Our target was a ribosomal protein from Opalozoa. Its binding site brought together the N-terminal segment, a short strand with the loop that follows it, and a helical face rich in hydrophobic side chains.

Here is the target: MSVKVNSETLSKALDNILDYSAGKEIEMDGETLKGKKRGFVETVELQVTLKQIDPAKDKRFAGSFQLPNPTRAKINVCVFVNDKHEQLCKKENIPCMNVDEITAINKNKKVIRKLCKKYDAFLASDTLIKKLPRLIGPGLNRAGKFPSVITNSEDPAEKVKGILHTVKFQMKKVLCLSVPVGHVELTKDQLKSNIVLSINFLVSLLKKKWQNIKVVYIKSTMGPVQQIYF

And here is the starting binder, a nanobody: QVQLVESGGGVVQAGGSLRLSCAASGSDLSSAIFAWYRQAPGNVRRLVAAIVGSTGYRNYEDSVRGRFTISRDNAENTVSLQMNSLKPEDTAIYYCNVLVTNPRTKYYESSWGQGTQVTVSS

A model of the two together, with the target as the first chain:
Amino acid sequence: MSVKVNSETLSKALDNILDYSAGKEIEMDGETLKGKKRGFVETVELQVTLKQIDPAKDKRFAGSFQLPNPTRAKINVCVFVNDKHEQLCKKENIPCMNVDEITAINKNKKVIRKLCKKYDAFLASDTLIKKLPRLIGPGLNRAGKFPSVITNSEDPAEKVKGILHTVKFQMKKVLCLSVPVGHVELTKDQLKSNIVLSINFLVSLLKKKWQNIKVVYIKSTMGPVQQIYF
Amino acid sequence: QVQLVESGGGVVQAGGSLRLSCAASGSDLSSAIFAWYRQAPGNVRRLVAAIVGSTGYRNYEDSVRGRFTISRDNAENTVSLQMNSLKPEDTAIYYCNVLVTNPRTKYYESSWGQGTQVTVSS
């Protein structure tokens, strides 16, 4: 009803992903594949193809859900801070920029481009969020990285941790979705929890539920895809 | 077969609180994932919060994070949703859900409660 994934199929797919990423041999389609251990911690991605949706006419869905385990090994976040959030960020060694540092950018396009390359996501104190377009120009928004708000009562460290645990689904013009749901240093059980919850959340956003799901794959960054819903 | 009974719904003013409860009966639920879903009028039934039985880790949709707390009492096989700082947009029918692996078919399967109405007046 809510999840149409076979637990043994998911378990085998995860064994293949983890074994391949560890440099072990896996069996696929009657062939033996030799895995390769990478010099970085590979992300595990969930790929979903939708059906019975017209992206031009149907209401677009979007949603975010916090998962029990991180969606990737690390995420580089920069926080635009007021005085309170600055103290908290410095205590936890979280990259941050105060109003003086932001103003010093003076809308320099090269500096903004460098920030977008260095950081995956941005947060901003609520007292600054409305001032940011004037202070930094449109560059972050054009890169799809306009900061999310931290209220004065929120802890930046917990917000950054929350981003790392969050899966986001947003319907786009194409019917294929790909989102990070973990990494290869997580245990098999941790990955199962993230994947099952991510699929349940996505289906909960859909009008026709499982009737809108055509196929589901999981894969590591460099590994072969594993189909878990047919 | 798992059977679920929700309680605790009602009418509350904005800013108020309610606690939903879900009593579960059935086989071993120690590793199950318990969840609350909600369905507002004219909308789809959406996942709101989940608790992973094996770890106790609590998971929330963004719109309720910081306001809602899911918890589980293993001794009484109950799952609760504490809802604070309620807003009119939280008005919905709330459904308890449990997800387990069917030991015979090996598929993940859900069981649902009947739902309990929560109405938040402005």

All the structures and binding effects here came from computation, not measurement. Residues are numbered sequentially along each chain, not by an antibody scheme.

At the outset, the binder's CDR3 loop lay along the target's N-terminal segment, CDR2 sat by target Pro68, and the framework covered target Phe65, Phe201 and Leu205. This design was our first lead.

## Trial 1: Position 107

The predicted verdict on tyrosine 107 to arginine in the binder: much worse. In CDR3, the tyrosine had rested against target Lys4, Val5 and Asn6, whereas arginine only grazed Asn6 and Ser7. Next door, binder Tyr108 lost its backbone hydrogen bond with target Val5, so the ring probably helped keep the chains aligned.

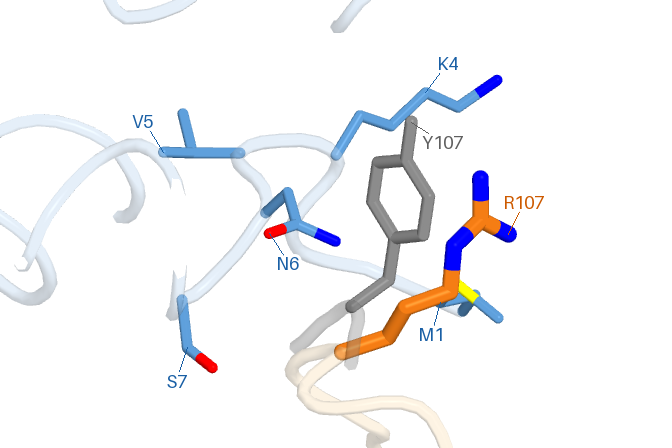
Tyrosine 107 to arginine near target Lys4 through Ser7, with the old side chain gray, the new one orange and target residues blue. Only one of the repeated predictions is pictured each time, with dashes for its possible hydrogen bonds; only those that persist from model to model count as bonds in the text.

## Trial 2: Position 50

The thing to know about alanine 50 to valine is that it weakened the modelled interaction. This CDR2 alanine had brushed target Phe65 and Leu197. Valine, though more hydrophobic, found no lasting contact, and binder Asn59 came away from Phe65. Perhaps the branched side chain fitted poorly.

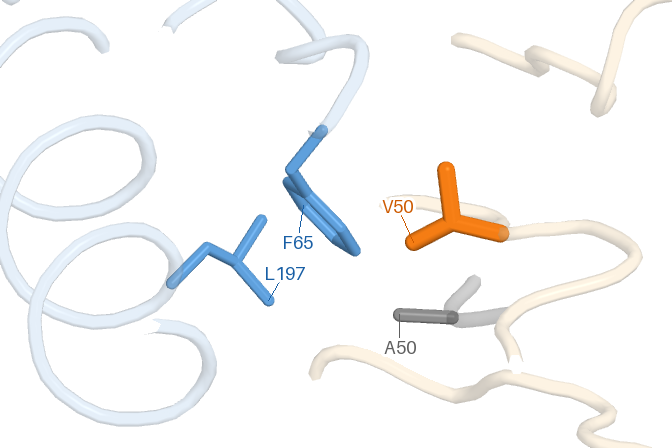
Alanine 50 to valine, beside target Phe65 and Leu197.

## Trial 3: Positions 57 and 99

The summary for tyrosine 57 to asparagine with leucine 99 to histidine: a large predicted setback. In CDR2, Tyr57 had leaned on target Pro68 and hydrogen-bonded to His165; in CDR3, Leu99 had met target Val3. The variant could not be placed reliably. Both changes gave up hydrophobic surface, but neither could be blamed alone.

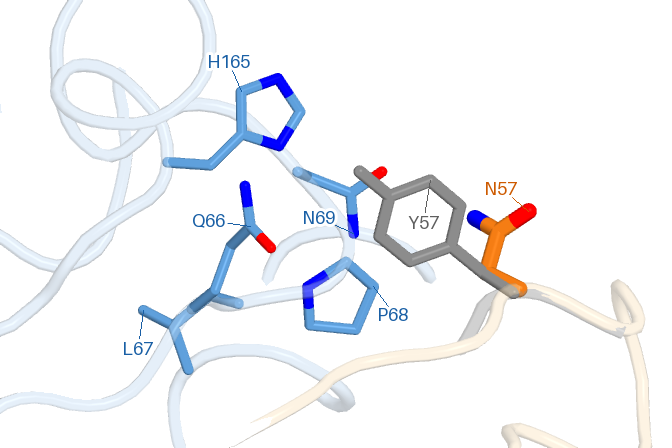
Tyrosine 57 to asparagine, with target Gln66 through Asn69 and His165.

## Trial 4: Position 59

Owing to the change of asparagine 59 to tyrosine, the modelled complex weakened sharply. This CDR2 residue traded target Phe65 and Pro68 for Gln66, while the framework lost hydrogen bonds to target Ser204 and Lys209. The bulky ring may have kept the binder from settling.

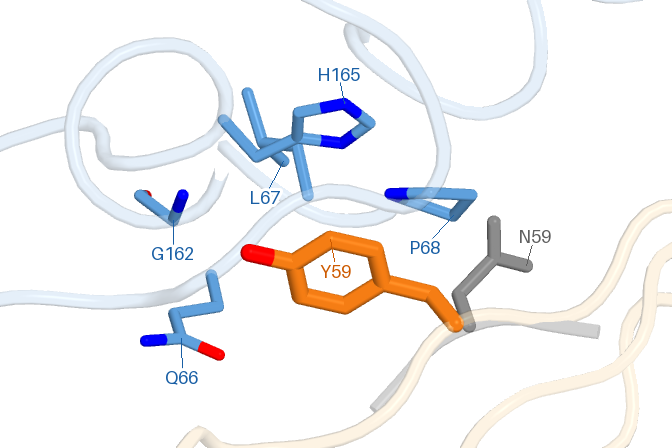
Asparagine 59 to tyrosine near target Gln66 and Pro68, with the old binder overlaid on the new pose.

## Trial 5: Positions 50 and 59

For alanine 50 to isoleucine with asparagine 59 to tyrosine, the computed verdict was far worse binding. Both original residues had bordered target Phe65, and with both enlarged, no convincing arrangement emerged. The tyrosine had already been costly alone, leaving isoleucine's share unclear.

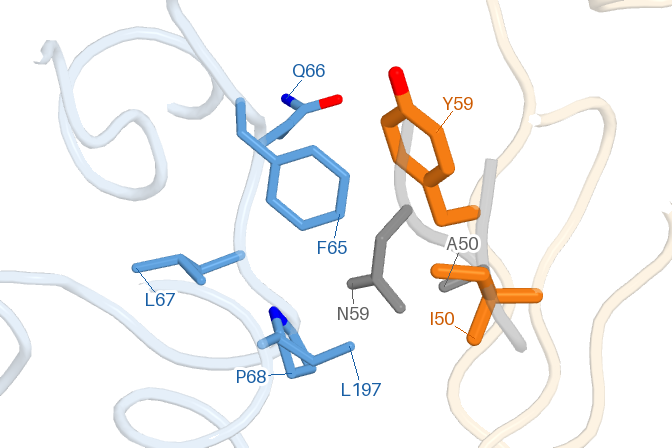
Alanine 50 to isoleucine and asparagine 59 to tyrosine, with target Phe65 through Pro68 and Leu197.

## Trial 6: Position 99

What matters about leucine 99 to phenylalanine is that it greatly weakened predicted binding. Leucine had nestled against target Val3; with phenylalanine, the binder's position became uncertain. Since both are hydrophobic, size or shape was the likely problem.

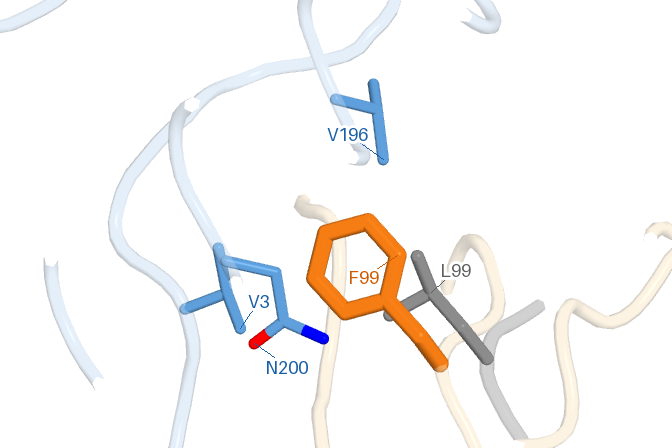
Leucine 99 to phenylalanine, among target Val3, Val196 and Asn200.

## Trial 7: Position 102

In summary, asparagine 102 to aspartate was a predicted improvement. Neither side chain at this CDR3 position made a steady contact with the target, so contacts did not explain the gain. The variant replaced the starting design as the current lead.

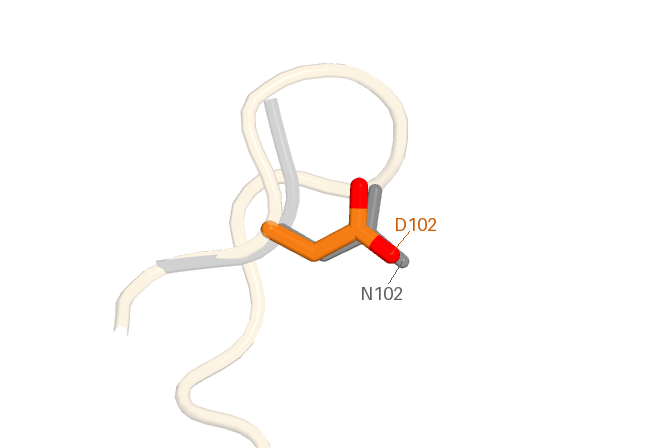
Asparagine 102 to aspartate, with no target residue near enough to draw.

## Trial 8: Position 50

With alanine 50 changed to leucine, the computed complex weakened. Leucine pressed against target Phe65, which alanine had only skimmed, and binder Tyr57 and Asn59 gained hydrogen bonds to the backbone of target Gln66. But the framework lost contacts with target Ser204, Lys207 and Lys209. A closer local fit apparently came at a cost elsewhere.

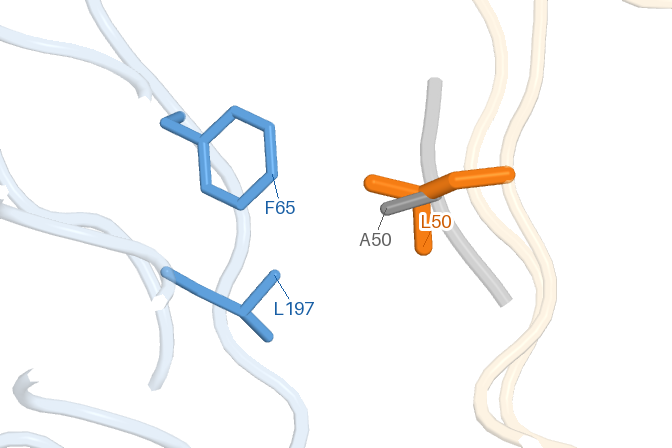
Alanine 50 to leucine, beside target Phe65 and Leu197.

## Trial 9: Positions 99 and 110

The predicted verdict on leucine 99 to histidine with serine 110 to histidine: much worse. In the current lead, these CDR3 residues held the target's N-terminus, Leu99 against Val3 and Ser110 through a backbone hydrogen bond with Met1. The variant had no dependable placement, and the two effects could not be separated.

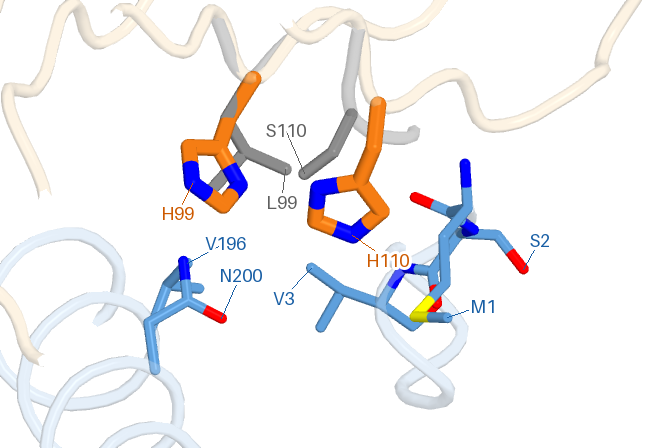
Leucine 99 and serine 110 to histidine, overlaid on the earlier pose near target Met1, Val3 and Asn200.

## Trial 10: Position 33

The thing to know about isoleucine 33 to tryptophan is that it severely weakened the modelled interaction. This CDR1 residue moved from target Leu197 to Ser193, the binder shifted, and framework hydrogen bonds to target Ser204 and Lys209 disappeared. Tryptophan was probably too large for isoleucine's place against the helix.

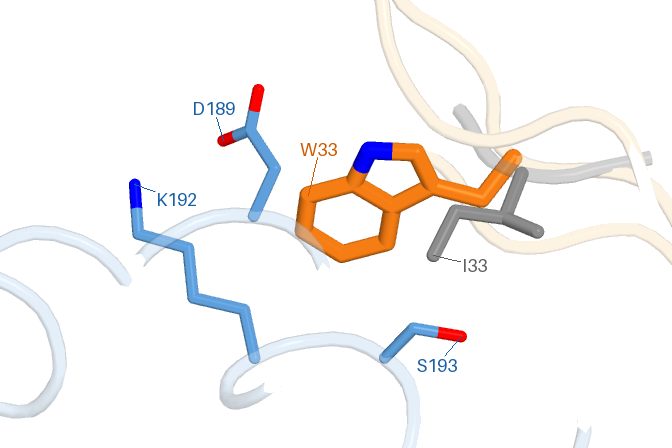
Isoleucine 33 to tryptophan near target Asp189, Lys192 and Ser193, with the old binder overlaid on the new pose.

## Trial 11: Position 59

The summary for asparagine 59 to glycine: a large predicted improvement. Asparagine had lain against target Phe65 and Pro68; glycine scarcely reached them or Gln66, and binder Val52 also lost Pro68. Fewer contacts hardly explained a gain, but recall how tyrosine fared here: removing the side chain may have relieved crowding or backbone strain. Gly59 joined Asp102 in the current lead.

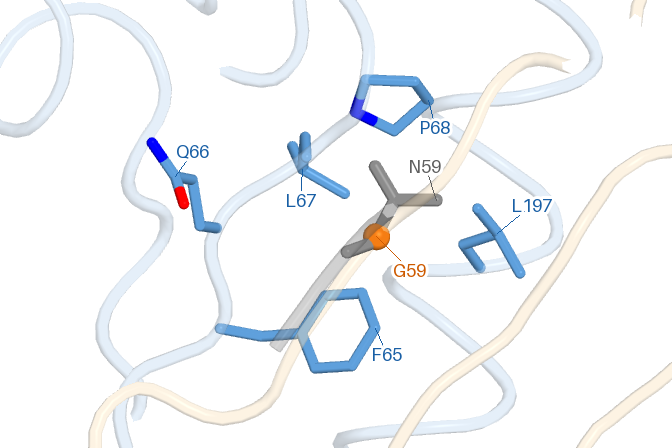
Asparagine 59 to glycine, with target Phe65 through Pro68 and Leu197.

## Trial 12: Position 108

Owing to the change of tyrosine 108 to lysine, the predicted complex became far weaker. This CDR3 tyrosine had paired its backbone with target Val3 and Val5 while packing against them, Ser7 and Val196. Lysine kept no stable contact, and the binder moved. A flexible, charged side chain seemed ill suited to this largely hydrophobic patch.

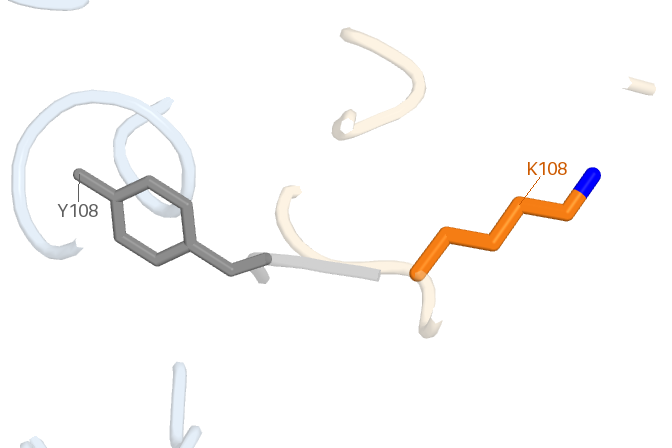
Tyrosine 108 to lysine, with the old binder overlaid on the new pose and no target residue near enough to draw.

## Trial 13: Positions 50 and 107

For alanine 50 to leucine with tyrosine 107 to asparagine, the computed verdict was worse binding. Leucine added target Phe65 to alanine's contact with Leu197, while asparagine replaced the ring's packing along target Lys4 through Asn6 with a hydrogen bond to Asn6. Despite new hydrogen bonds elsewhere, binder Tyr60 lost its backbone pairing with target Gln66. Either change could have been responsible.

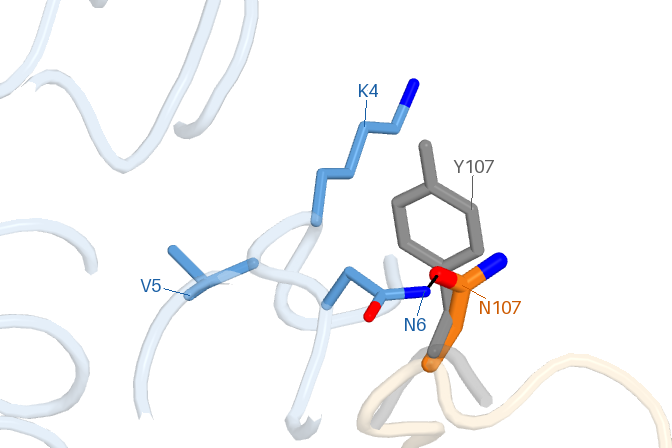
Tyrosine 107 to asparagine, beside target Lys4, Val5 and Asn6.

## Trial 14: Positions 57 and 101

What matters about tyrosine 57 to lysine with threonine 101 to glutamate is that together they strengthened the predicted interaction. Lysine kept tyrosine's contact with target Pro68, though not Asn69. In CDR3, threonine had just reached target Ser7, whereas the longer glutamate, a good acceptor, lay against it and formed a hydrogen bond. Binder Ile33 and Tyr37 gained helix contacts, while Leu47 and Glu61 lost some. Neither change was tested alone, and both entered the current lead.

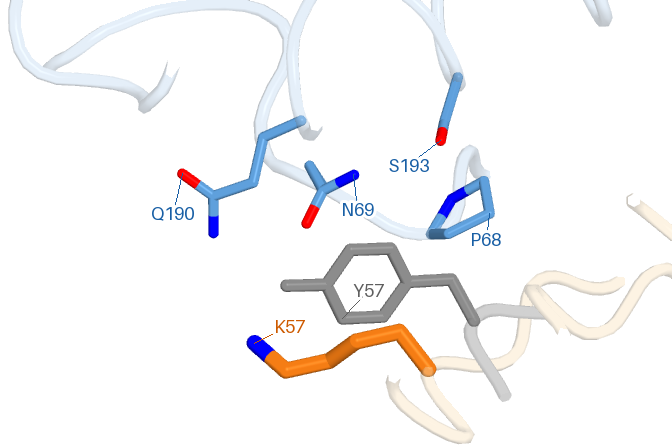
Tyrosine 57 to lysine, with target Pro68, Asn69, Gln190 and Ser193.

## Trial 15: Position 108

In summary, tyrosine 108 to phenylalanine was predicted to be about neutral. Phenylalanine preserved the backbone bonds with target Val3 and Val5 and the packing against Val3, Ser7, Leu10 and Val196, adding Lys192. The ring thus seemed to matter more than the hydroxyl. The current lead kept tyrosine.

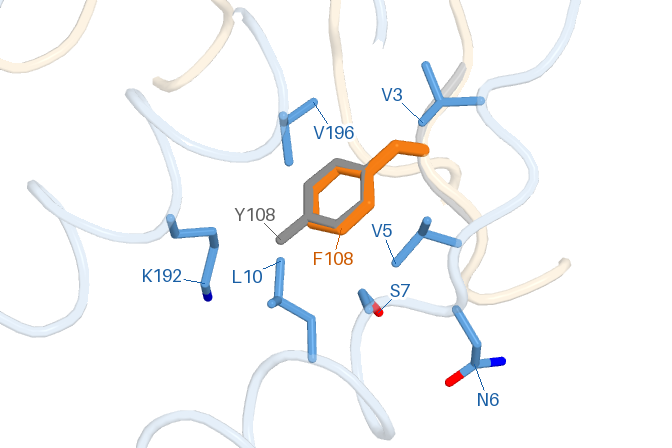
Tyrosine 108 to phenylalanine, among target Val3, Val5, Leu10, Lys192 and Val196.

## Trial 16: Position 97

With asparagine 97 changed to tyrosine, the modelled complex weakened. Both versions of this CDR3 residue hydrogen-bonded to target Asn200. Binder Asp62 and Arg65 gained packing along the target's strand, but Ile33, Val44 and Arg45 lost contacts with its helix. Accommodating the longer side chain may have nudged the binder off that face.

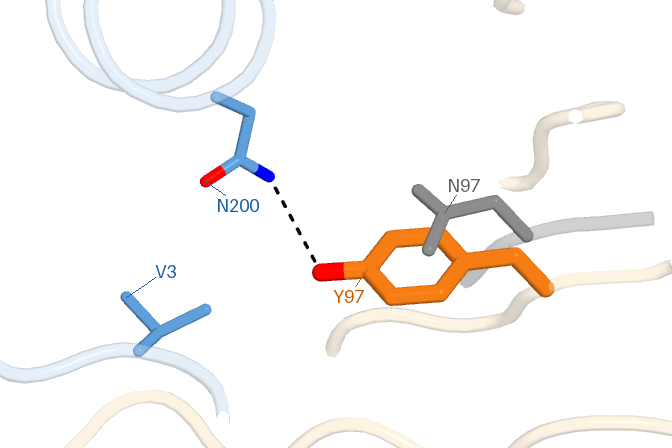
Asparagine 97 to tyrosine, beside target Val3 and Asn200.

## What this target wants

The best design overall came from trial 14 and was predicted to bind far better than the start. It carried tyrosine 57 to lysine, asparagine 59 to glycine, threonine 101 to glutamate and asparagine 102 to aspartate.

Here is its sequence: QVQLVESGGGVVQAGGSLRLSCAASGSDLSSAIFAWYRQAPGNVRRLVAAIVGSTGKRGYEDSVRGRFTISRDNAENTVSLQMNSLKPEDTAIYYCNVLVEDPRTKYYESSWGQGTQVTVSS

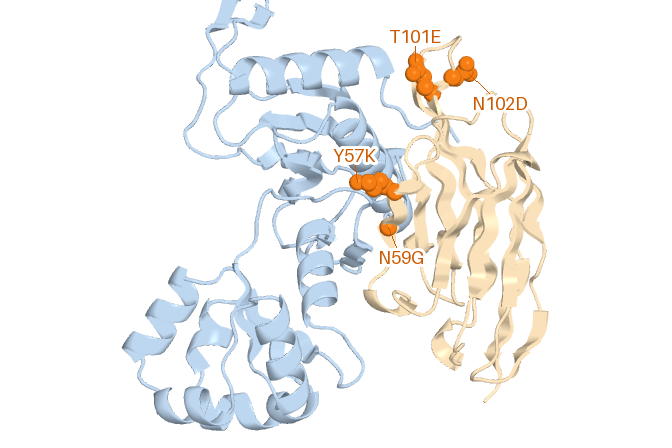
The final complex, with the target pale blue, the binder pale orange and the changed side chains as orange spheres.

So what should you take away? The predictions favored a CDR3 that paired its backbone with the target's N-terminal segment through Lys106, Tyr108 and Ser110, with tyrosine at 107 and either tyrosine or phenylalanine at 108. Against the target's helix, they favored medium-sized aliphatic side chains at binder positions 33 and 99, and a compact hydrogen-bonding one at 97. The framework, never varied, carried much of the rest, with Leu47 on target Phe65, Leu197 and Phe201, and Tyr60 paired with target Gln66.

Near target Phe65, the predictions preferred small binder residues: alanine at 50 and glycine at 59. They also favored Asp102, for unclear reasons, and Lys57 with Glu101 as a pair. They argued against replacing the rings at 107 and 108 with positive charges, and against adding bulk at 33, 50, 59, 97 or 99, where a larger side chain tended to cost contacts elsewhere or leave the binder without a clear place on the target.